# Fitting a minibinder to a Streptomyces endonuclease domain-containing protein

This site mixes aromatic and aliphatic side chains with positively charged ones, so a binder must cover greasy surface while compensating the charges it buries. The target is an endonuclease domain-containing protein from Streptomyces, and the binder is a 78-residue helical minibinder. All structures and outcomes here are model predictions, untested by experiment.

Target: MAAWWKKNHQPDTDEMTAASGLYRRLYRSLDSVPEQLVMRTYCARYAEDGGFDLPALIPQVYLHYNPYTRRSGKQSGALPRQRMDFLLLAPDRSRIVIEVDGVQHYGRPNPPNDTGRITHTAVPRLYAEMVAEDRRLRLAGYEIYRFGGWELTQPHAKQLVQDFFTELLARHQKPAL

Starting binder: MTKAEISKAWYILFIESNDQLFALKHLTEGKPEYAELERIKDVYDDAEDKNDDDISKALIAVQEFAAALNAVEARVNQ

Structure prediction before any mutation:
């Protein structure tokens, strides 16, 4: 059974310090306020009774494509990688991906206007690429959940994320005795 | 306090304070307190970076962050 901190800690007197230090570094590596909200909301559960049995939520995971992956058109010299916002390895062995979709996943910014406001134009090719990747990962055996970045900036975002993890964890409990 | 107690106190307060900041920024959209909250966050982020290997100093930094947020919240709630 993999627990978030148990397999990565050092000798006893520094155990909690090492765990907190790892959390601090992982949290600070997150790119956005919505991602920080997701991580913070999940990790609050570790302070509850039984929390140390929770699976680790691993941010910024790179998954390699199949070695025979065709050209992406993006990178030079390296195998294409798919960066996921979060990976959860559930107790039932499910591989769960959680993504937070910013507007850059389906649109591009317009040139600044006289008001200084930035608007975006929908880009059908970007949307198609996002849903094609979703389909590919599902066929590879990942369970995928996506939040819109906008919904995670709303006043009720904390409750939304809490409710999501409550239901997700309930669906993926270890088999009974 | 032991290092384990300090780390747990930091962890709980870090989570609570960042949730408080998120809520306060929503309550203060369009008000001067929004920019004040952003400055408070910037001060905290700088202190967190400076103390990334010292959990006792990290606890002090997040306690100062919490105190600053509480001061803003008191004004917002009057």
């Amino acid at each position: 059974m993999a627990a978030w901190w148990k397999k990565n800690h050092q000798p006893d007197t520094d155990e909690m310090t090492a765990a907190s230090g790892l959390y601090r570094r992982l949290y600070r590596s997150l790119d956005s306020v919505p991602e920080q909200l997701v991580m913070r909301t999940y990790c609050a559960r570790y302070a509850e009774d039984g929390g140390f049995d929770l699976p680790a939520l691993i941010p910024q995971v790179y998954l390699h494509y199949n070695p025979y992956t065709r050209r992406s058109g993006k990178q030079s010299g390296a195998l294409p990688r798919q960066r996921m916002d979060f990976l959860l390895l559930a107790p039932d062995r499910s591989r769960i991906v959680i993504e937070v979709d910013g507007v850059q996943h389906y649109g591009r910014p317009n040139p600044p206007n006289d008001t200084g406001r930035i608007t975006h134009t929908a880009v059908p090719r970007l949307y198609a690429e996002m849903v094609a990747e979703d389909r590919r990962l599902r066929l590879a055996g990942y369970e995928i959940y996506r939040f819109g970045g906008w919904e995670l900036t709303q006043p009720h975002a904390k409750q939304l994320v809490q409710d999501f993890f409550t239901e997700l964890l309930a669906r993926h409990q270890k088999p009974a005795l | 306090m032991t290092k384990a107690e300090i780390s747990k106190a930091w962890y709980i307060l870090f989570i609570e304070s960042n949730d408080q900041l998120f809520a306060l920024k929503h309550l203060t959209e369009g008000k001067p307190e929004y920019a004040e909250l952003e400055r408070i966050k910037d001060v905290y982020d700088d202190a967190e970076d400076k103390n990334d290997d010292d959990i006792s100093k990290a606890l002090i930094a997040v306690q100062e962050f919490a105190a600053a947020l509480n001061a803003v919240e008191a004004r917002v709630n009057q």

Every change is made in the binder. Each candidate is compared with the parent sequence, the best design so far, and replaces it only if it fares better.

## K3L and A4N

In binder helix 1, K3 grazes target T13 and T17, and A4 rests on target M16. After K3L and A4N, does the binder hold on more or less avidly? Less avidly, the prediction suggests. L3 packs on T13 and N4 still meets M16, but binder F22 loses target A157. Neither change can be blamed alone.

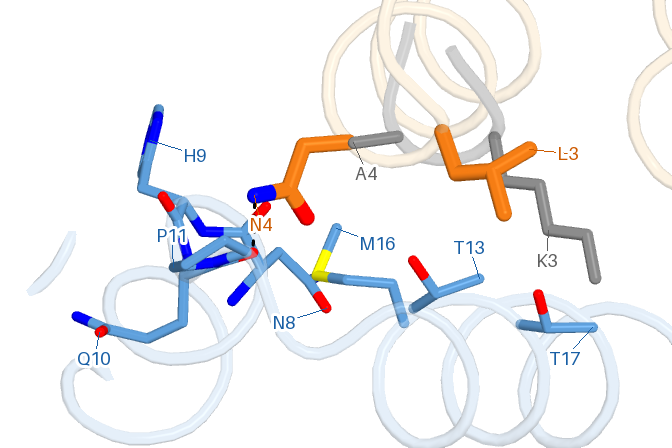
K3L and A4N near target T13, M16 and T17, with old side chains gray, new ones orange and target residues blue. In every panel, a dashed line is a polar contact in that particular model; the discussion ignores those that don't recur across predictions.

## D45E

D45, in binder helix 2, forms a salt bridge with target R28. If D45E were the only difference, would binding remain the same? No, it is predicted to decrease. E45 keeps the bridge and packs on R28, but binder A4 and F22 lose target M16 and A157. The longer side chain may shift how the binder sits.

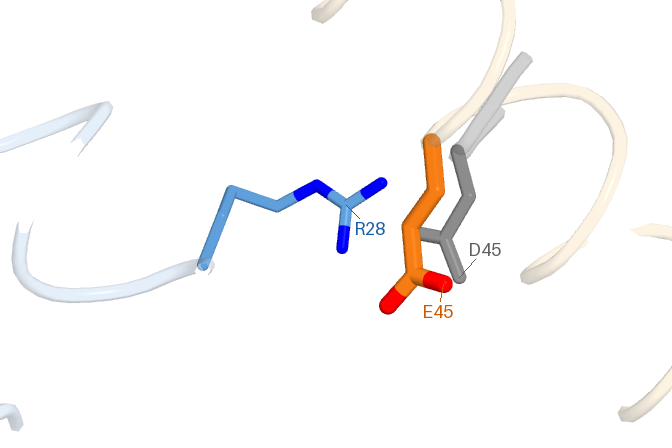
D45E with target R28.

## K3D

K3D reverses the charge of the lysine skimming target T13 and T17. Is that bad news for binding? Neither good nor bad, by the prediction. D3 only brushes T17, so charge probably matters little at this edge.

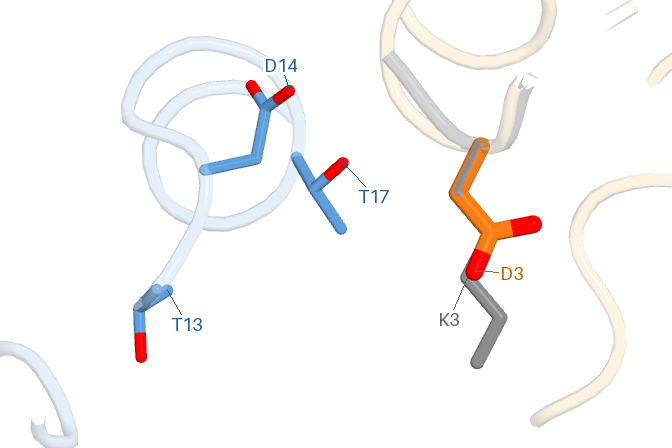
K3D near target T13, D14 and T17.

## D45Q

D45Q puts a neutral amide in place of the acid paired with target R28. Is this variant predicted to be the better binder? No, it is predicted to be far worse, with no reliable placement on the target. Glutamine adds length, as glutamate does, and also removes the charge, which may explain the larger loss.

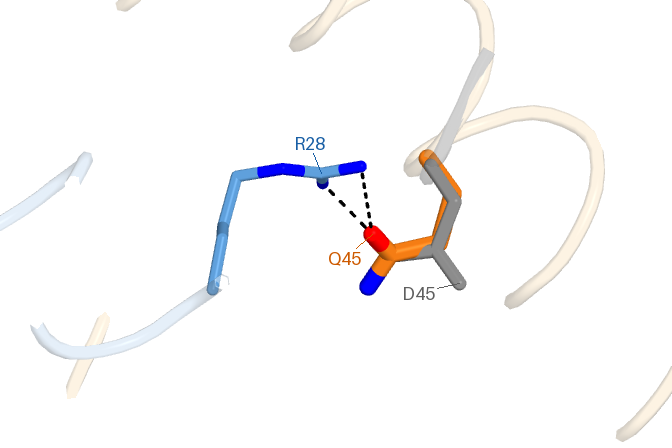
D45Q with target R28.

## Y11F

Y11, in binder helix 1, packs on target Y23 and C43 and hydrogen-bonds to the C43 backbone. After Y11F, is binding more or less avid? More avid, the prediction says, and Y11F enters the parent sequence. F11 gives up the hydrogen bond but keeps its packing and adds target Y46. Elsewhere, binder D52 gains a salt bridge to target R28, while F22 loses target A157. The hydroxyl may not repay the cost of shedding its water in this largely nonpolar spot.

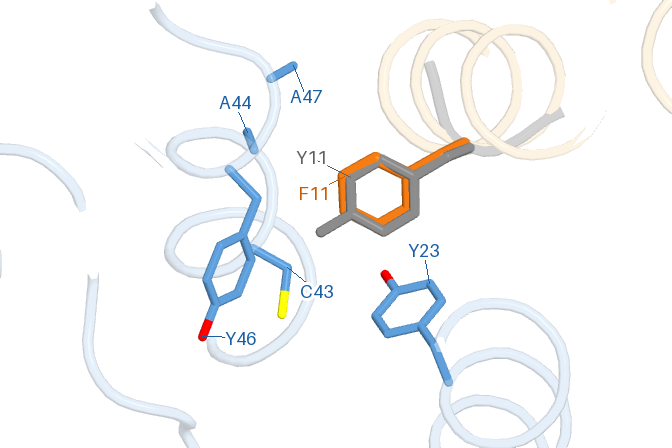
Y11F among target Y23, C43 and Y46.

## K3W

K3W places a large ring where lysine lightly touches target T13 and T17. With only this difference, would binding stay the same? No, it is expected to fall. W3 does pack on T13, and the contacts do not explain the loss.

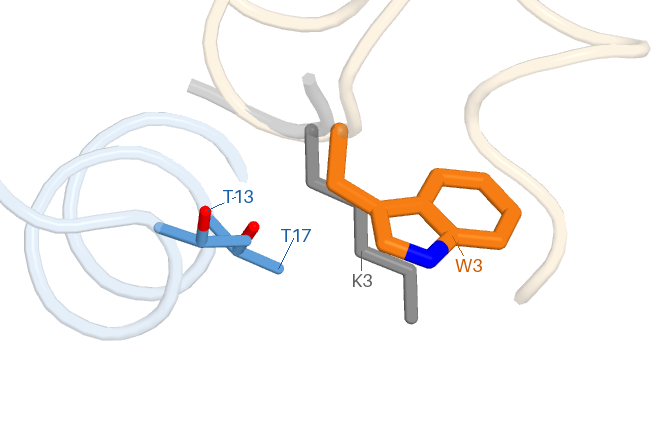
K3W near target T13 and T17.

## A4K and D45E

In the parent sequence, A4 now packs on target T13 and M16, while D45 has no steady partner. Are A4K and D45E bad news for binding? Yes, they are predicted to be. K4 barely reaches M16, and E45 packs on target R28 with a backbone hydrogen bond. Binder F11 loses target Y46, and D52 loses its bridge to R28. Lysine may fit poorly, but D45E has already fared worse alone.

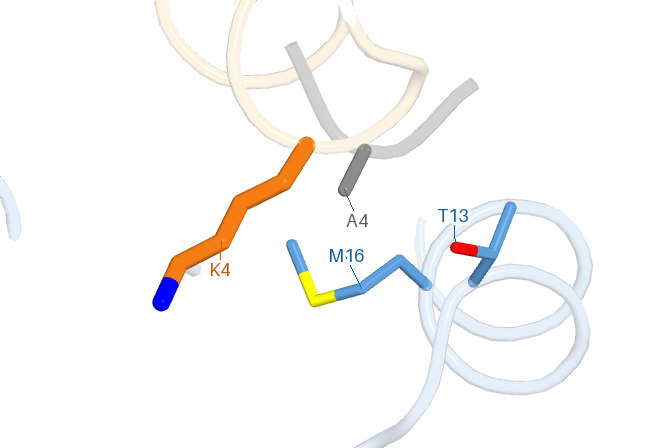
A4K near target T13 and M16.

## W10L

W10, in binder helix 1, lies against target Y23 and R24. Is the W10L variant predicted to bind better? No, far worse. L10 retains only R24. Other contacts rearrange, with binder N51 losing its backbone hydrogen bond to R24 and D52 its bridge to target R28. Leucine probably cannot span the tyrosine and arginine as the broad indole does.

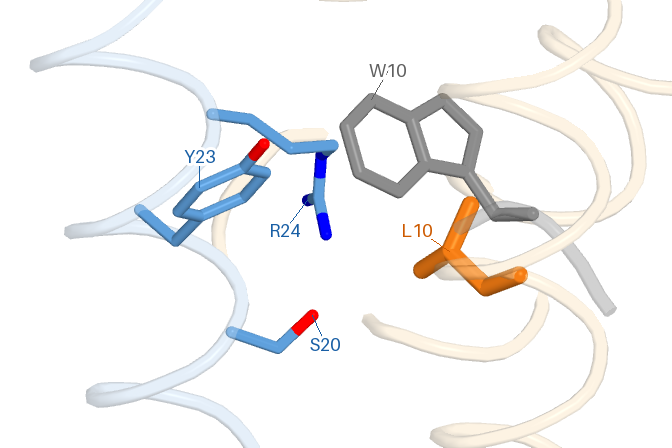
W10L beside target S20, Y23 and R24.

## F14Y and N18Y

Further along helix 1, F14 packs on target Y23 and Y27, and N18 on target R40. After F14Y and N18Y, is binding more or less avid? Far less avid, the prediction suggests, and no dependable pose emerges. Tyrosines on neighboring turns may crowd the interface, though their effects cannot be separated.

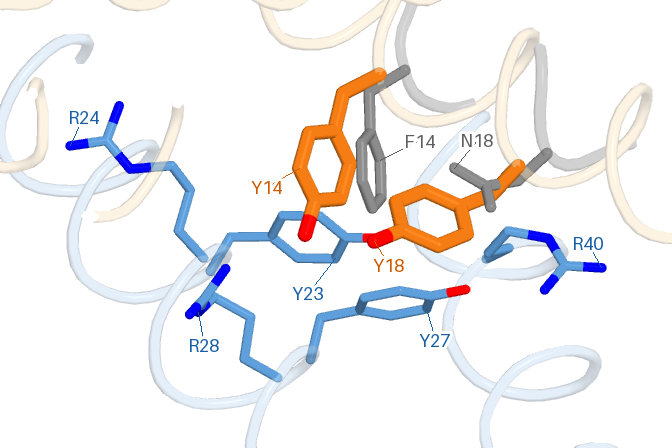
F14Y and N18Y near target Y23, Y27 and R40.

## S7V and F22I

Also in helix 1, S7 grazes target M16, T17 and S20, while F22 rests on target V33. Would S7V and F22I leave binding the same? No, it is predicted to drop sharply, leaving the complex uncertain. Both new residues are beta-branched, which helices tend to disfavor, and isoleucine lacks the ring's reach. Either change could be responsible.

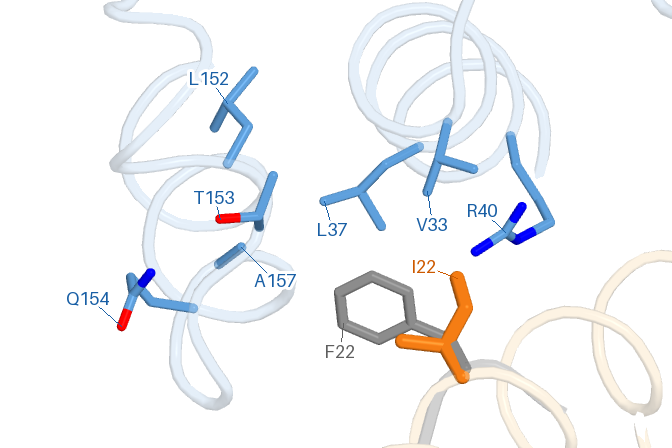
F22I laid onto the earlier design's pose, near target V33, L37 and A157.

## K8R

K8, in helix 1, packs on target M16. Is K8R bad news for binding? Neither good nor bad, as modelled, so K8 stays. R8 keeps M16 and hydrogen-bonds to the backbone of target A47. An exposed bond like this may merely replace one with water.

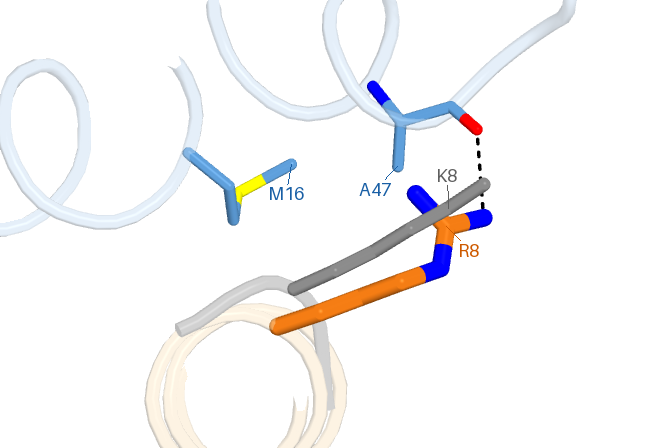
K8R with target M16 and A47.

## F14H and A58V

F14 sits against target Y23 and Y27, and A58, in binder helix 3, just reaches target R24. Is the variant with F14H and A58V predicted to be the better binder? Yes, far better, and both changes join the parent sequence.

H14 keeps the aromatic packing and hydrogen-bonds to Y23, while V58 packs on R24. Binder E48 trades its salt bridge with R24 for packing, and D52 gains a bridge to that arginine. Binder F22 regains target A157, although F11 loses target Y46. A compact polar ring and a snugger enclosure of R24 could both help, but neither change is tested alone.

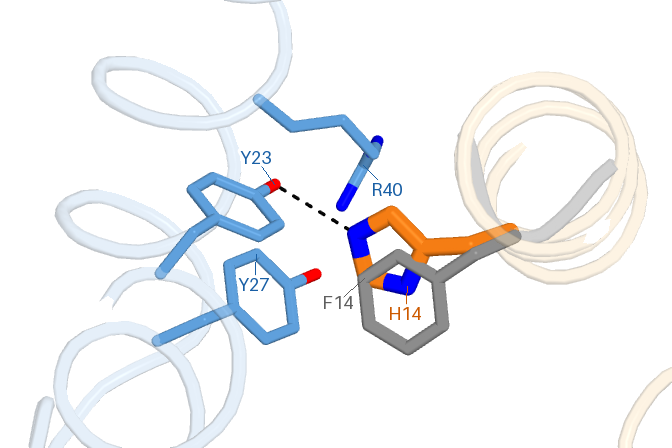
F14H beside target Y23, Y27 and R40.

## D19N and V58I

D19, in helix 1, forms salt bridges with target R40 and K158, and V58 leans on target R24. After D19N and V58I, is binding more or less avid? Much less avid, by the prediction, with no trustworthy pose. Asparagine cannot offset those positive charges, a plausible cause, but isoleucine might also crowd R24.

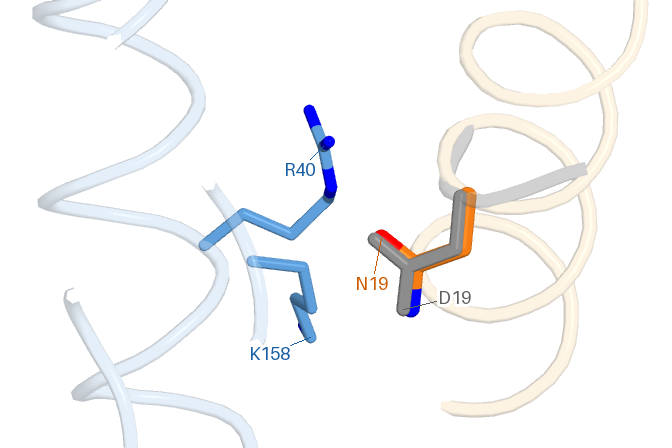
D19N laid onto the earlier design's pose, with target R40 and K158.

## E48M

E48, in helix 2, packs on target R24 and forms a salt bridge with target R28. With E48M as the only difference, would binding hold steady? No, a large decrease is predicted. M48 packs on both arginines but forms no salt bridge, suggesting that nonpolar contact cannot replace the charge here.

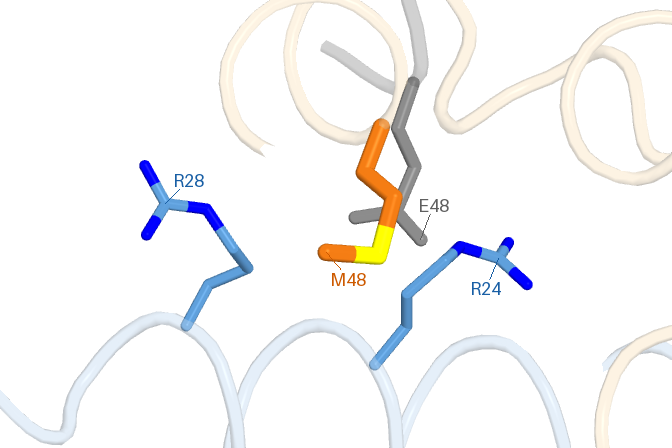
E48M with target R24 and R28.

## S7T and D52A

S7 lightly touches target M16, T17 and S20. D52, in a binder loop, has salt bridges to target R24, R25 and R28 and a backbone hydrogen bond to R24. Are S7T and D52A bad news for binding? Yes, according to the prediction. T7 remains marginal, and A52 keeps only the backbone bond, although binder E48 recovers a bridge to R24. The missing acid is the likelier cause, but S7T may contribute.

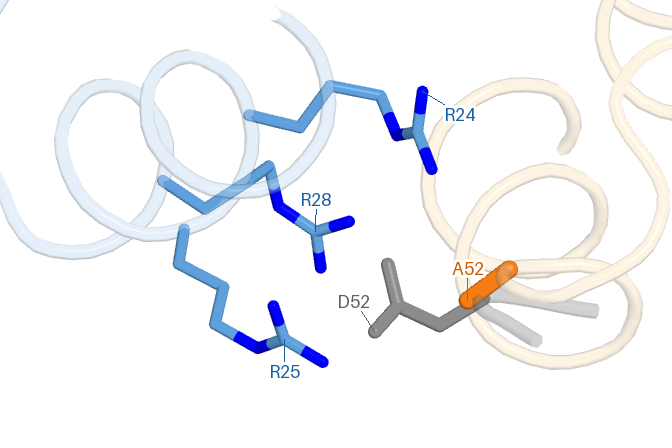
D52A with target R24, R25 and R28.

## K3N and V58A

K3 now packs on target T13, and V58 on target R24. Is the variant with K3N and V58A predicted to bind better? No, worse. Both new residues barely meet the target. Binder E48 switches its salt bridge from target R28 to R24, and D52 loses its bridge to R24. This fits a role for valine in positioning R24, though K3N clouds the comparison.

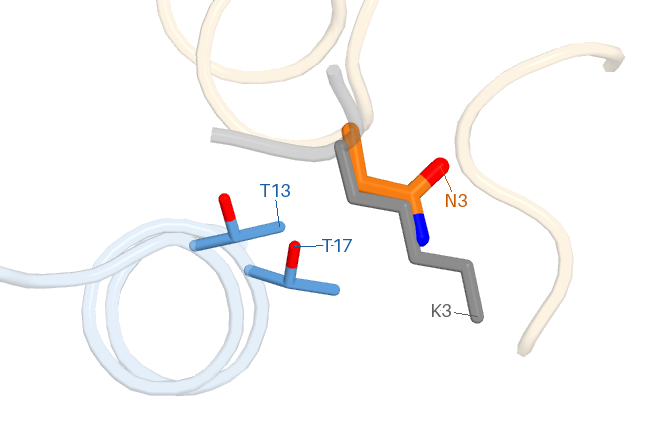
K3N near target T13 and T17.

## What the predictions favor

The best design carries Y11F, F14H and A58V. It has a confidently modelled interface and is predicted to bind far better than the starting design.

Final binder: MTKAEISKAWFILHIESNDQLFALKHLTEGKPEYAELERIKDVYDDAEDKNDDDISKVLIAVQEFAAALNAVEARVNQ

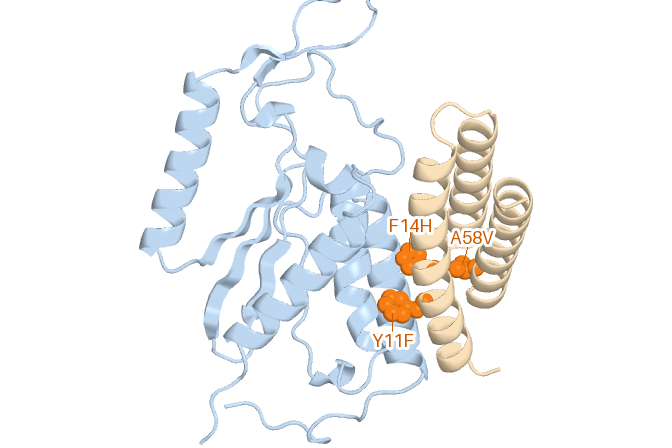
The final complex, with the target pale blue, the binder pale orange and side chains that differ from the start as orange spheres.

Around target Y23, the predictions favor rings: broad tryptophan at binder position 10, phenylalanine over tyrosine at 11, and histidine at 14, the last judged only together with valine at 58 against target R24. Binder F22 covers target V33 and A157, and the untested I15 and H26 extend the interface.

The target's positive charges appear to want acids: binder D19 for R40 and K158, and binder E48, D49 and D52 for the R24, R25 and R28 cluster. The evidence is cleanest for E48. At binder position 45, aspartate is preferred to glutamate or glutamine.

The predictions argue against neutralizing these acids, shrinking W10, or pairing tyrosines at 14 and 18. Extra contacts at binder positions 3 and 8 bring no predicted gain.